How does an antibody hold on to a surface where small oily patches lie among charged side chains? Covering a leucine is usually favorable, but covering a glutamate or lysine strips away water that a polar partner must replace. This site on vitellogenin-1 (vit-1), a yolk protein precursor from Caenorhabditis elegans, poses that problem across its strands and loops.

The target sequence is: SVCKVQKNQIRTFDDVLYNTPLTTCYSLIAKDCSEEPTFAVLSKKTEKNSEEMIIKVIRGEQEIVAQLQNEEIRVKVDGKKILSEDYSAHQIERLGESDIVIELPEGEVRFDGYTIKTQLPSYSRKNQLCGLCGNNDDESTNEFYTSDNTETKDIEEFHRSYLLKNEECE

The starting binder is an antibody Fv: VH: EVQLVQSGAEVKKPGSSVKVSCKASGGTFRNYAISWVRQAPGQGLEWMGVIIPIFGKANYAQKFQGRVTITADESTSTAYMELSSLRSEDTAVYYCARGPSYRTTFDYWGQGTLVTVSS VL: NFMLTQPHSVSESPGKTVTISCTRSSGSIASNFVQWYQQRPGSAPTTVIYEDYQRPSGVPDRFSGSIDSSSNSASLTISGLKTEDEADYYCQSYDSSNHYWVFGGGTKLTVL

Numbering runs sequentially along each chain, rather than following an antibody scheme. All structures and binding outcomes here are computed, not measured. Each variant is compared with its parent, the best design so far.

Does heavy R30S with light N32D/F33Y sacrifice binding strength?

Result: No, predicted strength improves greatly. The starting design has no reliable placement on the target, whereas this variant settles with heavy Ser30 against target Leu164. Light Asp32 grazes target Lys80, and light Tyr33 makes no lasting contact. Removing a bulky positive side chain and adding a negative one may suit a site bearing lysines, though no single substitution can claim the gain. This becomes the parent.

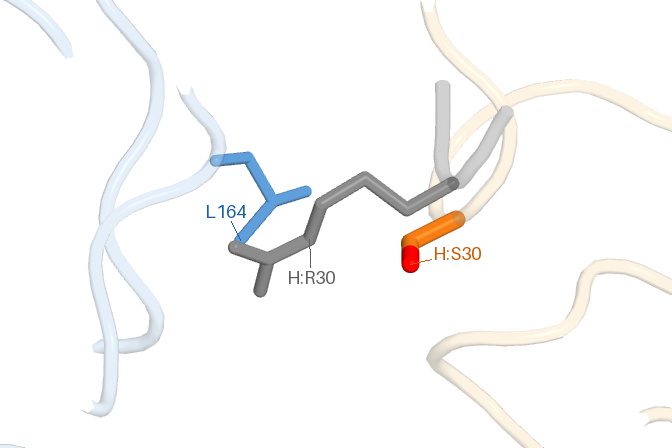
Heavy R30S near target Leu164, with the old binder laid onto the new pose, the old side chain gray, the new one orange and target residues blue. In every panel, a dashed line is a polar contact in that particular model; the description keeps to bonds found in a majority of the models.

Does the heavy S101K/R103E variant weaken or strengthen association with the target?

Result: It is predicted to weaken it sharply. In the parent, heavy Ser101 hydrogen-bonds to the backbone of target Asp78, and heavy Arg103 forms a salt bridge with its side chain. The variant has no dependable pose. Although Arg103 sits near the like charge of target Lys80, reversing it plausibly trades attraction to Asp78 for repulsion. The long lysine may also fit poorly.

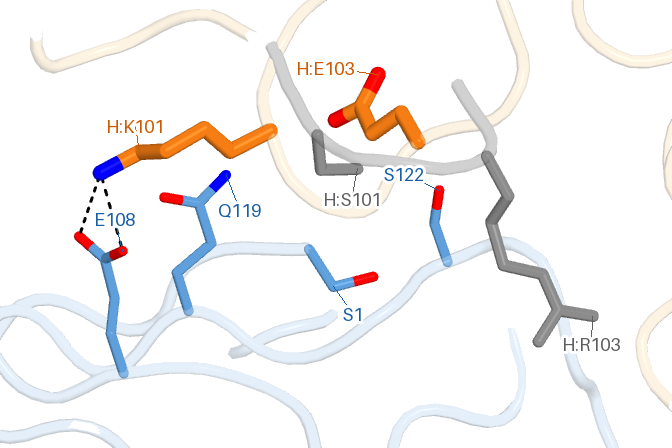
Heavy S101K/R103E, with the old binder laid onto the new pose, beside target Ser1, Glu108, Gln119 and Ser122.

Does heavy N31T/A33V/S101N compromise recognition of the target?

Result: No, predicted recognition improves slightly. The pose shifts: where heavy Asn31 rested on target Leu164, Thr31 meets target Leu42, Lys56 and Ile58, hydrogen-bonding to the lysine. Threonine's methyl and hydroxyl seem suited to this mixed patch. Heavy Asn101 keeps the backbone bond to target Asp78 and adds packing, while heavy Val33 has no steady partner. Backbone bonds form to target Asn166, Glu167 and Glu168, but some CDR-H2 packing is lost. All three substitutions carry forward.

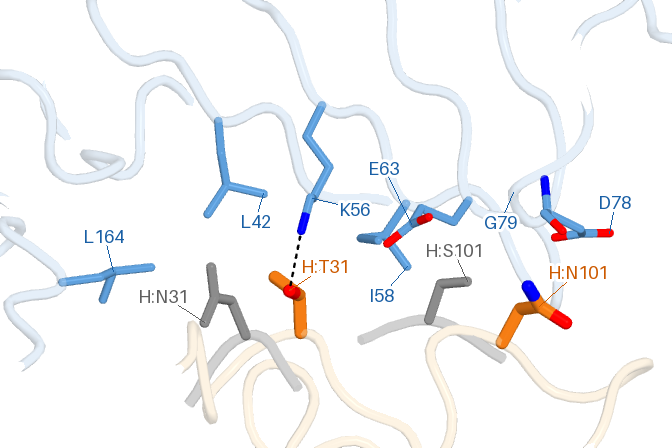
Heavy N31T/S101N with target Leu42, Lys56, Ile58 and Asp78.

Could heavy T105Y cost the binder some of its grip?

Result: Yes, the modelled grip loosens drastically. Heavy Thr105 has no steady target contact, yet tyrosine here leaves the binder without a convincing placement. Direct contacts do not explain this; perhaps the large ring disturbs the shape of CDR-H3.

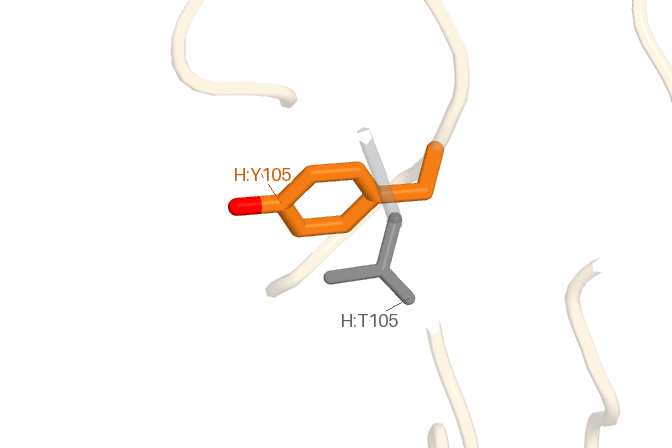
Heavy T105Y, with no target residue close enough to be drawn.

Where does heavy G26N/S30V/N101K/Y102N belong: stronger binder, weaker binder or no change?

Result: A much weaker predicted binder. In the parent, heavy Gly26 bonds through its backbone to target Glu167, while heavy Ser30, Asn101 and Tyr102 lie against target Leu164, Asp78 and Glu61, respectively. With all of them replaced, no clear pose emerges and blame cannot be assigned. Lysine at heavy 101 has now appeared in two poor variants, though never alone.

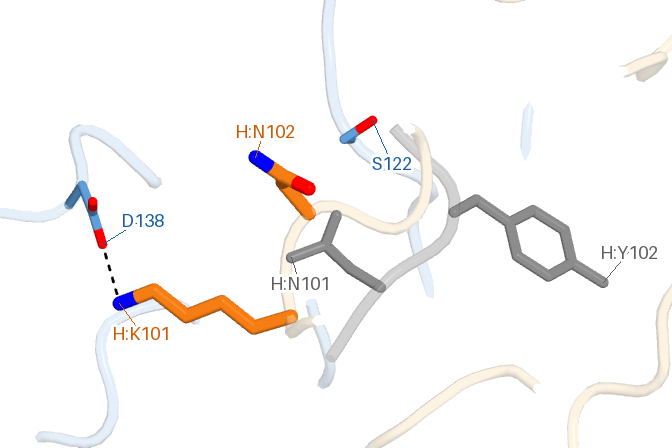
Heavy N101K/Y102N, with the old binder laid onto the new pose, beside target Ser122 and Asp138.

If the binder carried heavy S30R with light D32N/Y33F, would binding get stronger?

Result: No, it is predicted to weaken severely instead. Restoring these starting residues removes heavy Ser30 from target Leu164 and light Tyr33 from its faint contact with target Lys80; light Asp32 had no steady partner. The placement becomes uncertain again, suggesting that the parent still depends on something in this trio.

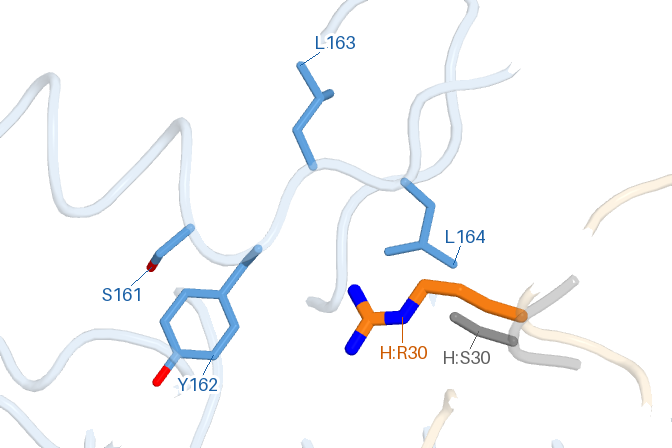
Heavy S30R with target Ser161, Tyr162, Leu163 and Leu164.

Does heavy G26K/G27Q/P100K with light Y94R sacrifice binding strength?

Result: Yes, a great deal of predicted strength is lost. The parent's heavy Gly26 and Gly27 make backbone bonds to target Glu167 and Asn166, heavy Pro100 brushes target Glu63, and light Tyr94 hydrogen-bonds to target Glu61. Positive charges near those glutamates look attractive, but the variant finds no settled pose. Replacing glycines and a proline may reshape the loops, and losing the tyrosine may also hurt.

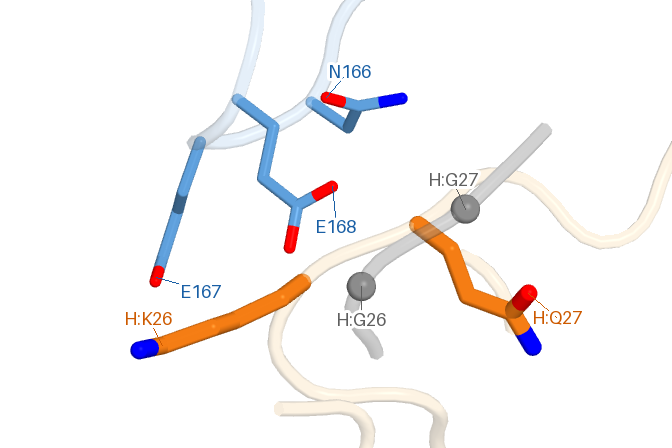
Heavy G26K/G27Q with target Asn166, Glu167 and Glu168.

Does heavy T31I/I52R/K57R/G99S/T105A weaken or strengthen the association?

Result: It strengthens the modelled association. Heavy Ile52 only skimmed target Gly60, whereas the longer Arg52 lies against target Ile58. Heavy Ile31 still touches target Lys56 and Ile58, but gives up threonine's hydrogen bond and its contact with target Leu42. Heavy Arg57 stays against target Glu36 without the salt bridge, and heavy 99 and 105 remain out of steady contact.

Elsewhere, heavy Thr28 gains a hydrogen bond to target Asn166 as the backbone bonds to that loop disappear. With such mixed changes, the source of the gain is unclear. This variant is the new parent.

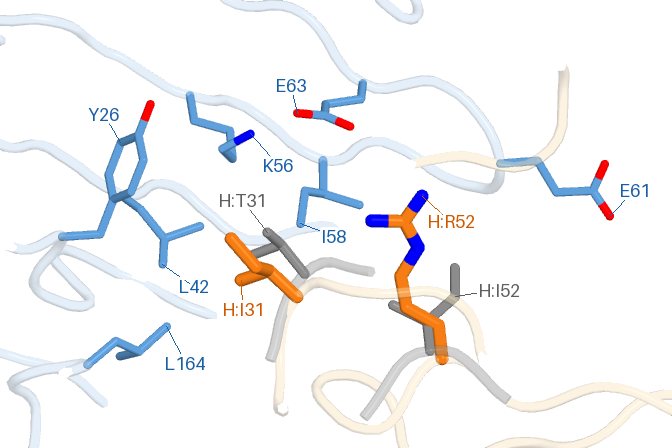
Heavy T31I/I52R with target Leu42, Lys56, Ile58 and Glu63.

Does heavy R57K with light Y53N/Q54E/S96Y/Y100G compromise recognition?

Result: No, computed recognition improves. Heavy Lys57 recovers the salt bridge to target Glu36, perhaps because its compact charged tip fits there better than arginine's broad one. None of the substituted light residues holds a target contact before or after. The bridge is the visible explanation, although indirect light-chain effects remain possible. The whole set is kept.

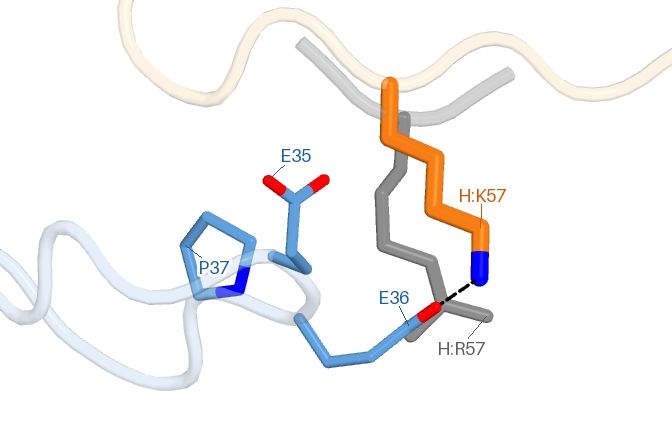
Heavy R57K with target Glu35, Glu36 and Pro37.

Could heavy T28Y/I31L cost the binder some of its grip?

Result: No, the predicted grip tightens. Heavy Thr28 touched target Leu164 and bonded to target Asn166; Tyr28 spreads across both and target Tyr26, hydrogen-bonding to the latter's backbone. Heavy Leu31 keeps target Lys56 and exchanges Ile58 for Leu42 and Leu164. Leucine branches farther from the backbone than isoleucine, which may fit this oily patch better. Heavy Glu1 and Ser75 also gain backbone bonds to target Glu168 and Lys165. Both substitutions join the parent.

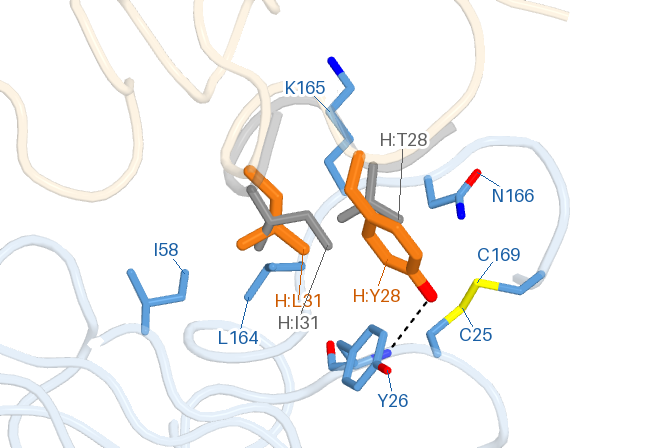
Heavy T28Y/I31L with target Tyr26, Ile58, Leu164 and Asn166.

If the binder carried heavy Y28T/L31I/K57Y, would binding get stronger?

Result: No, it is expected to weaken greatly. Heavy Thr28 and Ile31 return to their earlier contacts, while neutral Tyr57 loses the salt bridge to target Glu36 and finds no replacement. The parent's bridge from heavy Arg52 to target Glu63 also goes. The drop exceeds the gain being undone, which suggests that replacing Lys57 carries a cost of its own.

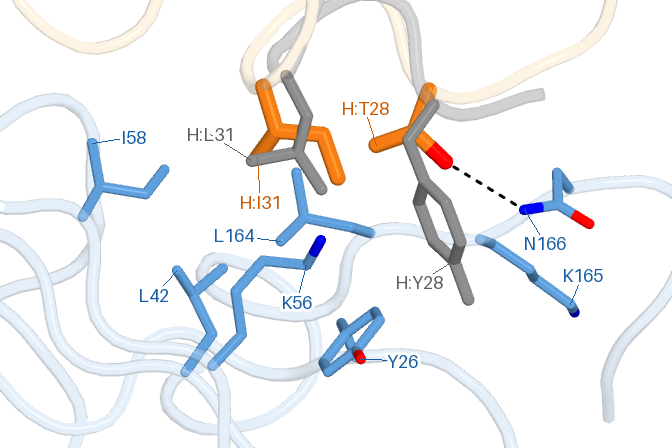
Heavy Y28T/L31I with target Tyr26, Lys56, Ile58, Leu164 and Asn166.

Does light H99K sacrifice binding strength?

Result: No, predicted strength is about preserved. Light His99 lies against target Glu61 and hydrogen-bonds to it, whereas Lys99 hardly reaches it. Light Tyr33 gains packing with target Lys80, which may compensate. An opposite charge near a glutamate brings no automatic benefit, and the parent keeps histidine.

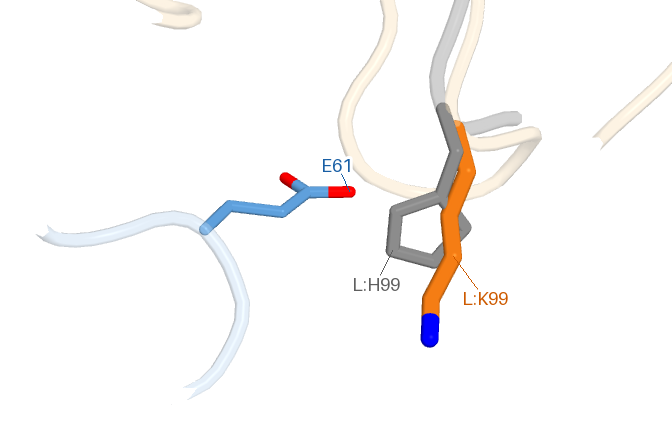
Light H99K with target Glu61.

Does heavy L31I/A105P weaken or strengthen the association?

Result: It weakens the computed association. Heavy Ile31 keeps leucine's partners and adds target Tyr26 and Ile58, so touching more residues need not mean fitting better. Neither alanine nor proline at heavy 105 holds a target contact, but heavy Asn101 loses its bond to the backbone of target Asp78. Proline's constrained backbone may distort CDR-H3, though either substitution could contribute.

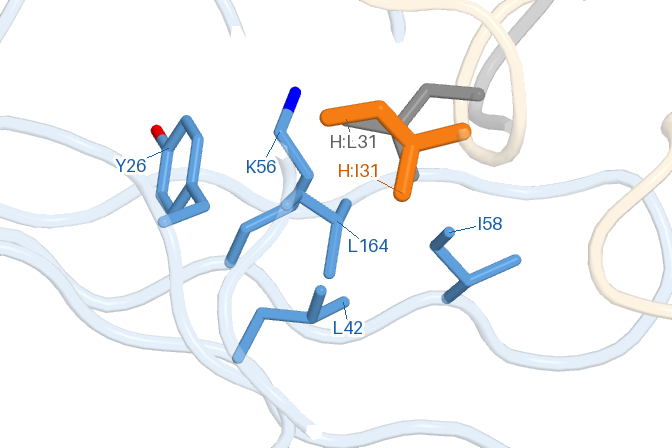
Heavy L31I with target Tyr26, Leu42, Lys56, Ile58 and Leu164.

Does heavy Y28T compromise recognition?

Result: No, predicted recognition is essentially unaffected. Heavy Thr28 gives up the ring's contacts with target Tyr26, but still touches target Leu164 and hydrogen-bonds to target Asn166. Heavy Arg103 also gains a salt bridge to target Asp78. Since threonine serves about as well, the earlier gain from T28Y/I31L probably owes most to leucine. The parent retains tyrosine.

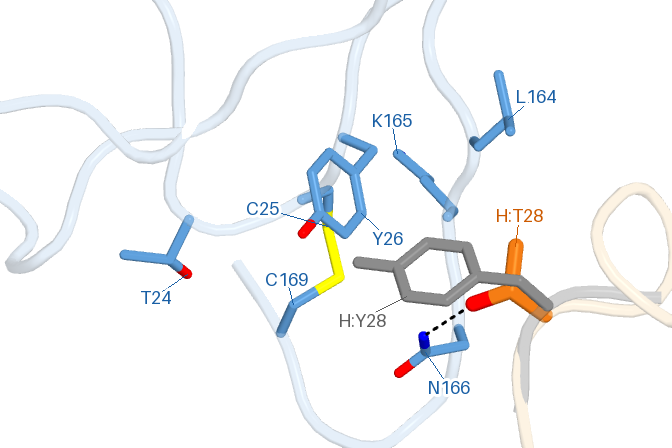
Heavy Y28T with target Tyr26, Leu164 and Asn166.

Could heavy A105P with light Y96R/N98L cost the binder some grip?

Result: Yes, the modelled grip loosens. Light Arg96 loses tyrosine's glancing contact with target Glu61, while light 98 and heavy 105 have no steady partners either way. Heavy Asn101 again loses its bond to target Asp78. That shared loss casts suspicion on proline, although it is never tested alone.

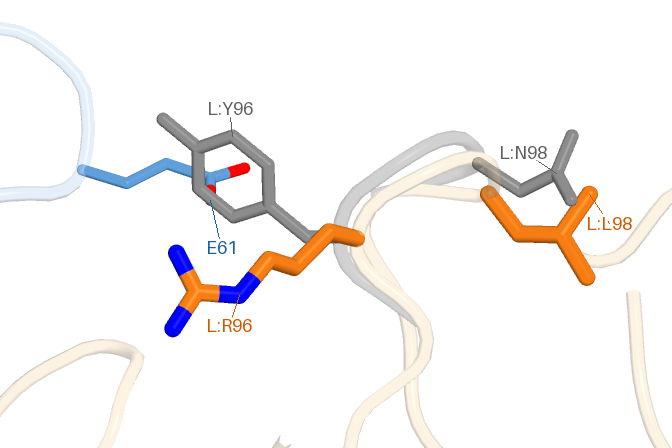
Light Y96R/N98L with target Glu61.

The best design overall is the parent established by heavy T28Y/I31L, with a confidently modelled interface and far better predicted binding than the start. It carries heavy T28Y/R30S/N31L/A33V/I52R/G99S/S101N/T105A and light N32D/F33Y/Y53N/Q54E/S96Y/Y100G.

Its sequence is: VH: EVQLVQSGAEVKKPGSSVKVSCKASGGYFSLYVISWVRQAPGQGLEWMGVIRPIFGKANYAQKFQGRVTITADESTSTAYMELSSLRSEDTAVYYCARSPNYRTAFDYWGQGTLVTVSS VL: NFMLTQPHSVSESPGKTVTISCTRSSGSIASDYVQWYQQRPGSAPTTVIYEDNERPSGVPDRFSGSIDSSSNSASLTISGLKTEDEADYYCQSYDYSNHGWVFGGGTKLTVL

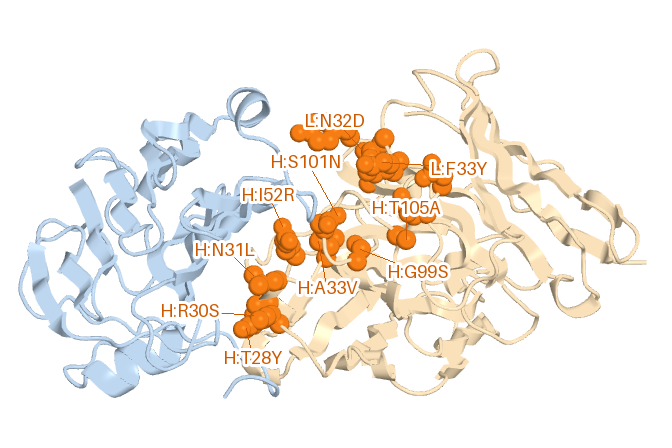
The whole final complex, with the target pale blue, the binder pale orange and side chains that differ from the start as orange spheres.

For this target, the predictions favor a hydrophobic center supplied by the heavy chain. Leucine at heavy 31 covers target Leu42 and Leu164, supported by a small serine at heavy 30 and either tyrosine or threonine at heavy 28. Heavy Ile54 and Phe55, never varied, extend the packing over target Leu42, Phe39 and Ala40.

Around that center, they favor well-placed polar partners: heavy Lys57 for target Glu36, heavy Arg52 for target Glu63, and heavy Asn101 and Arg103 for target Asp78. Heavy Tyr102 and light Tyr94 and His99 surround target Glu61, with lysine tolerated at light 99, while light Glu51 pairs with target Lys80.

The clearest thing to avoid is tyrosine at heavy 105, where small alanine or threonine is accommodated. Evidence from combined substitutions also argues against proline there, tyrosine at heavy 57, lysine at heavy 101, glutamate at heavy 103, replacing the glycines at heavy 26 and 27, and restoring heavy Arg30 with light Asn32 and Phe33.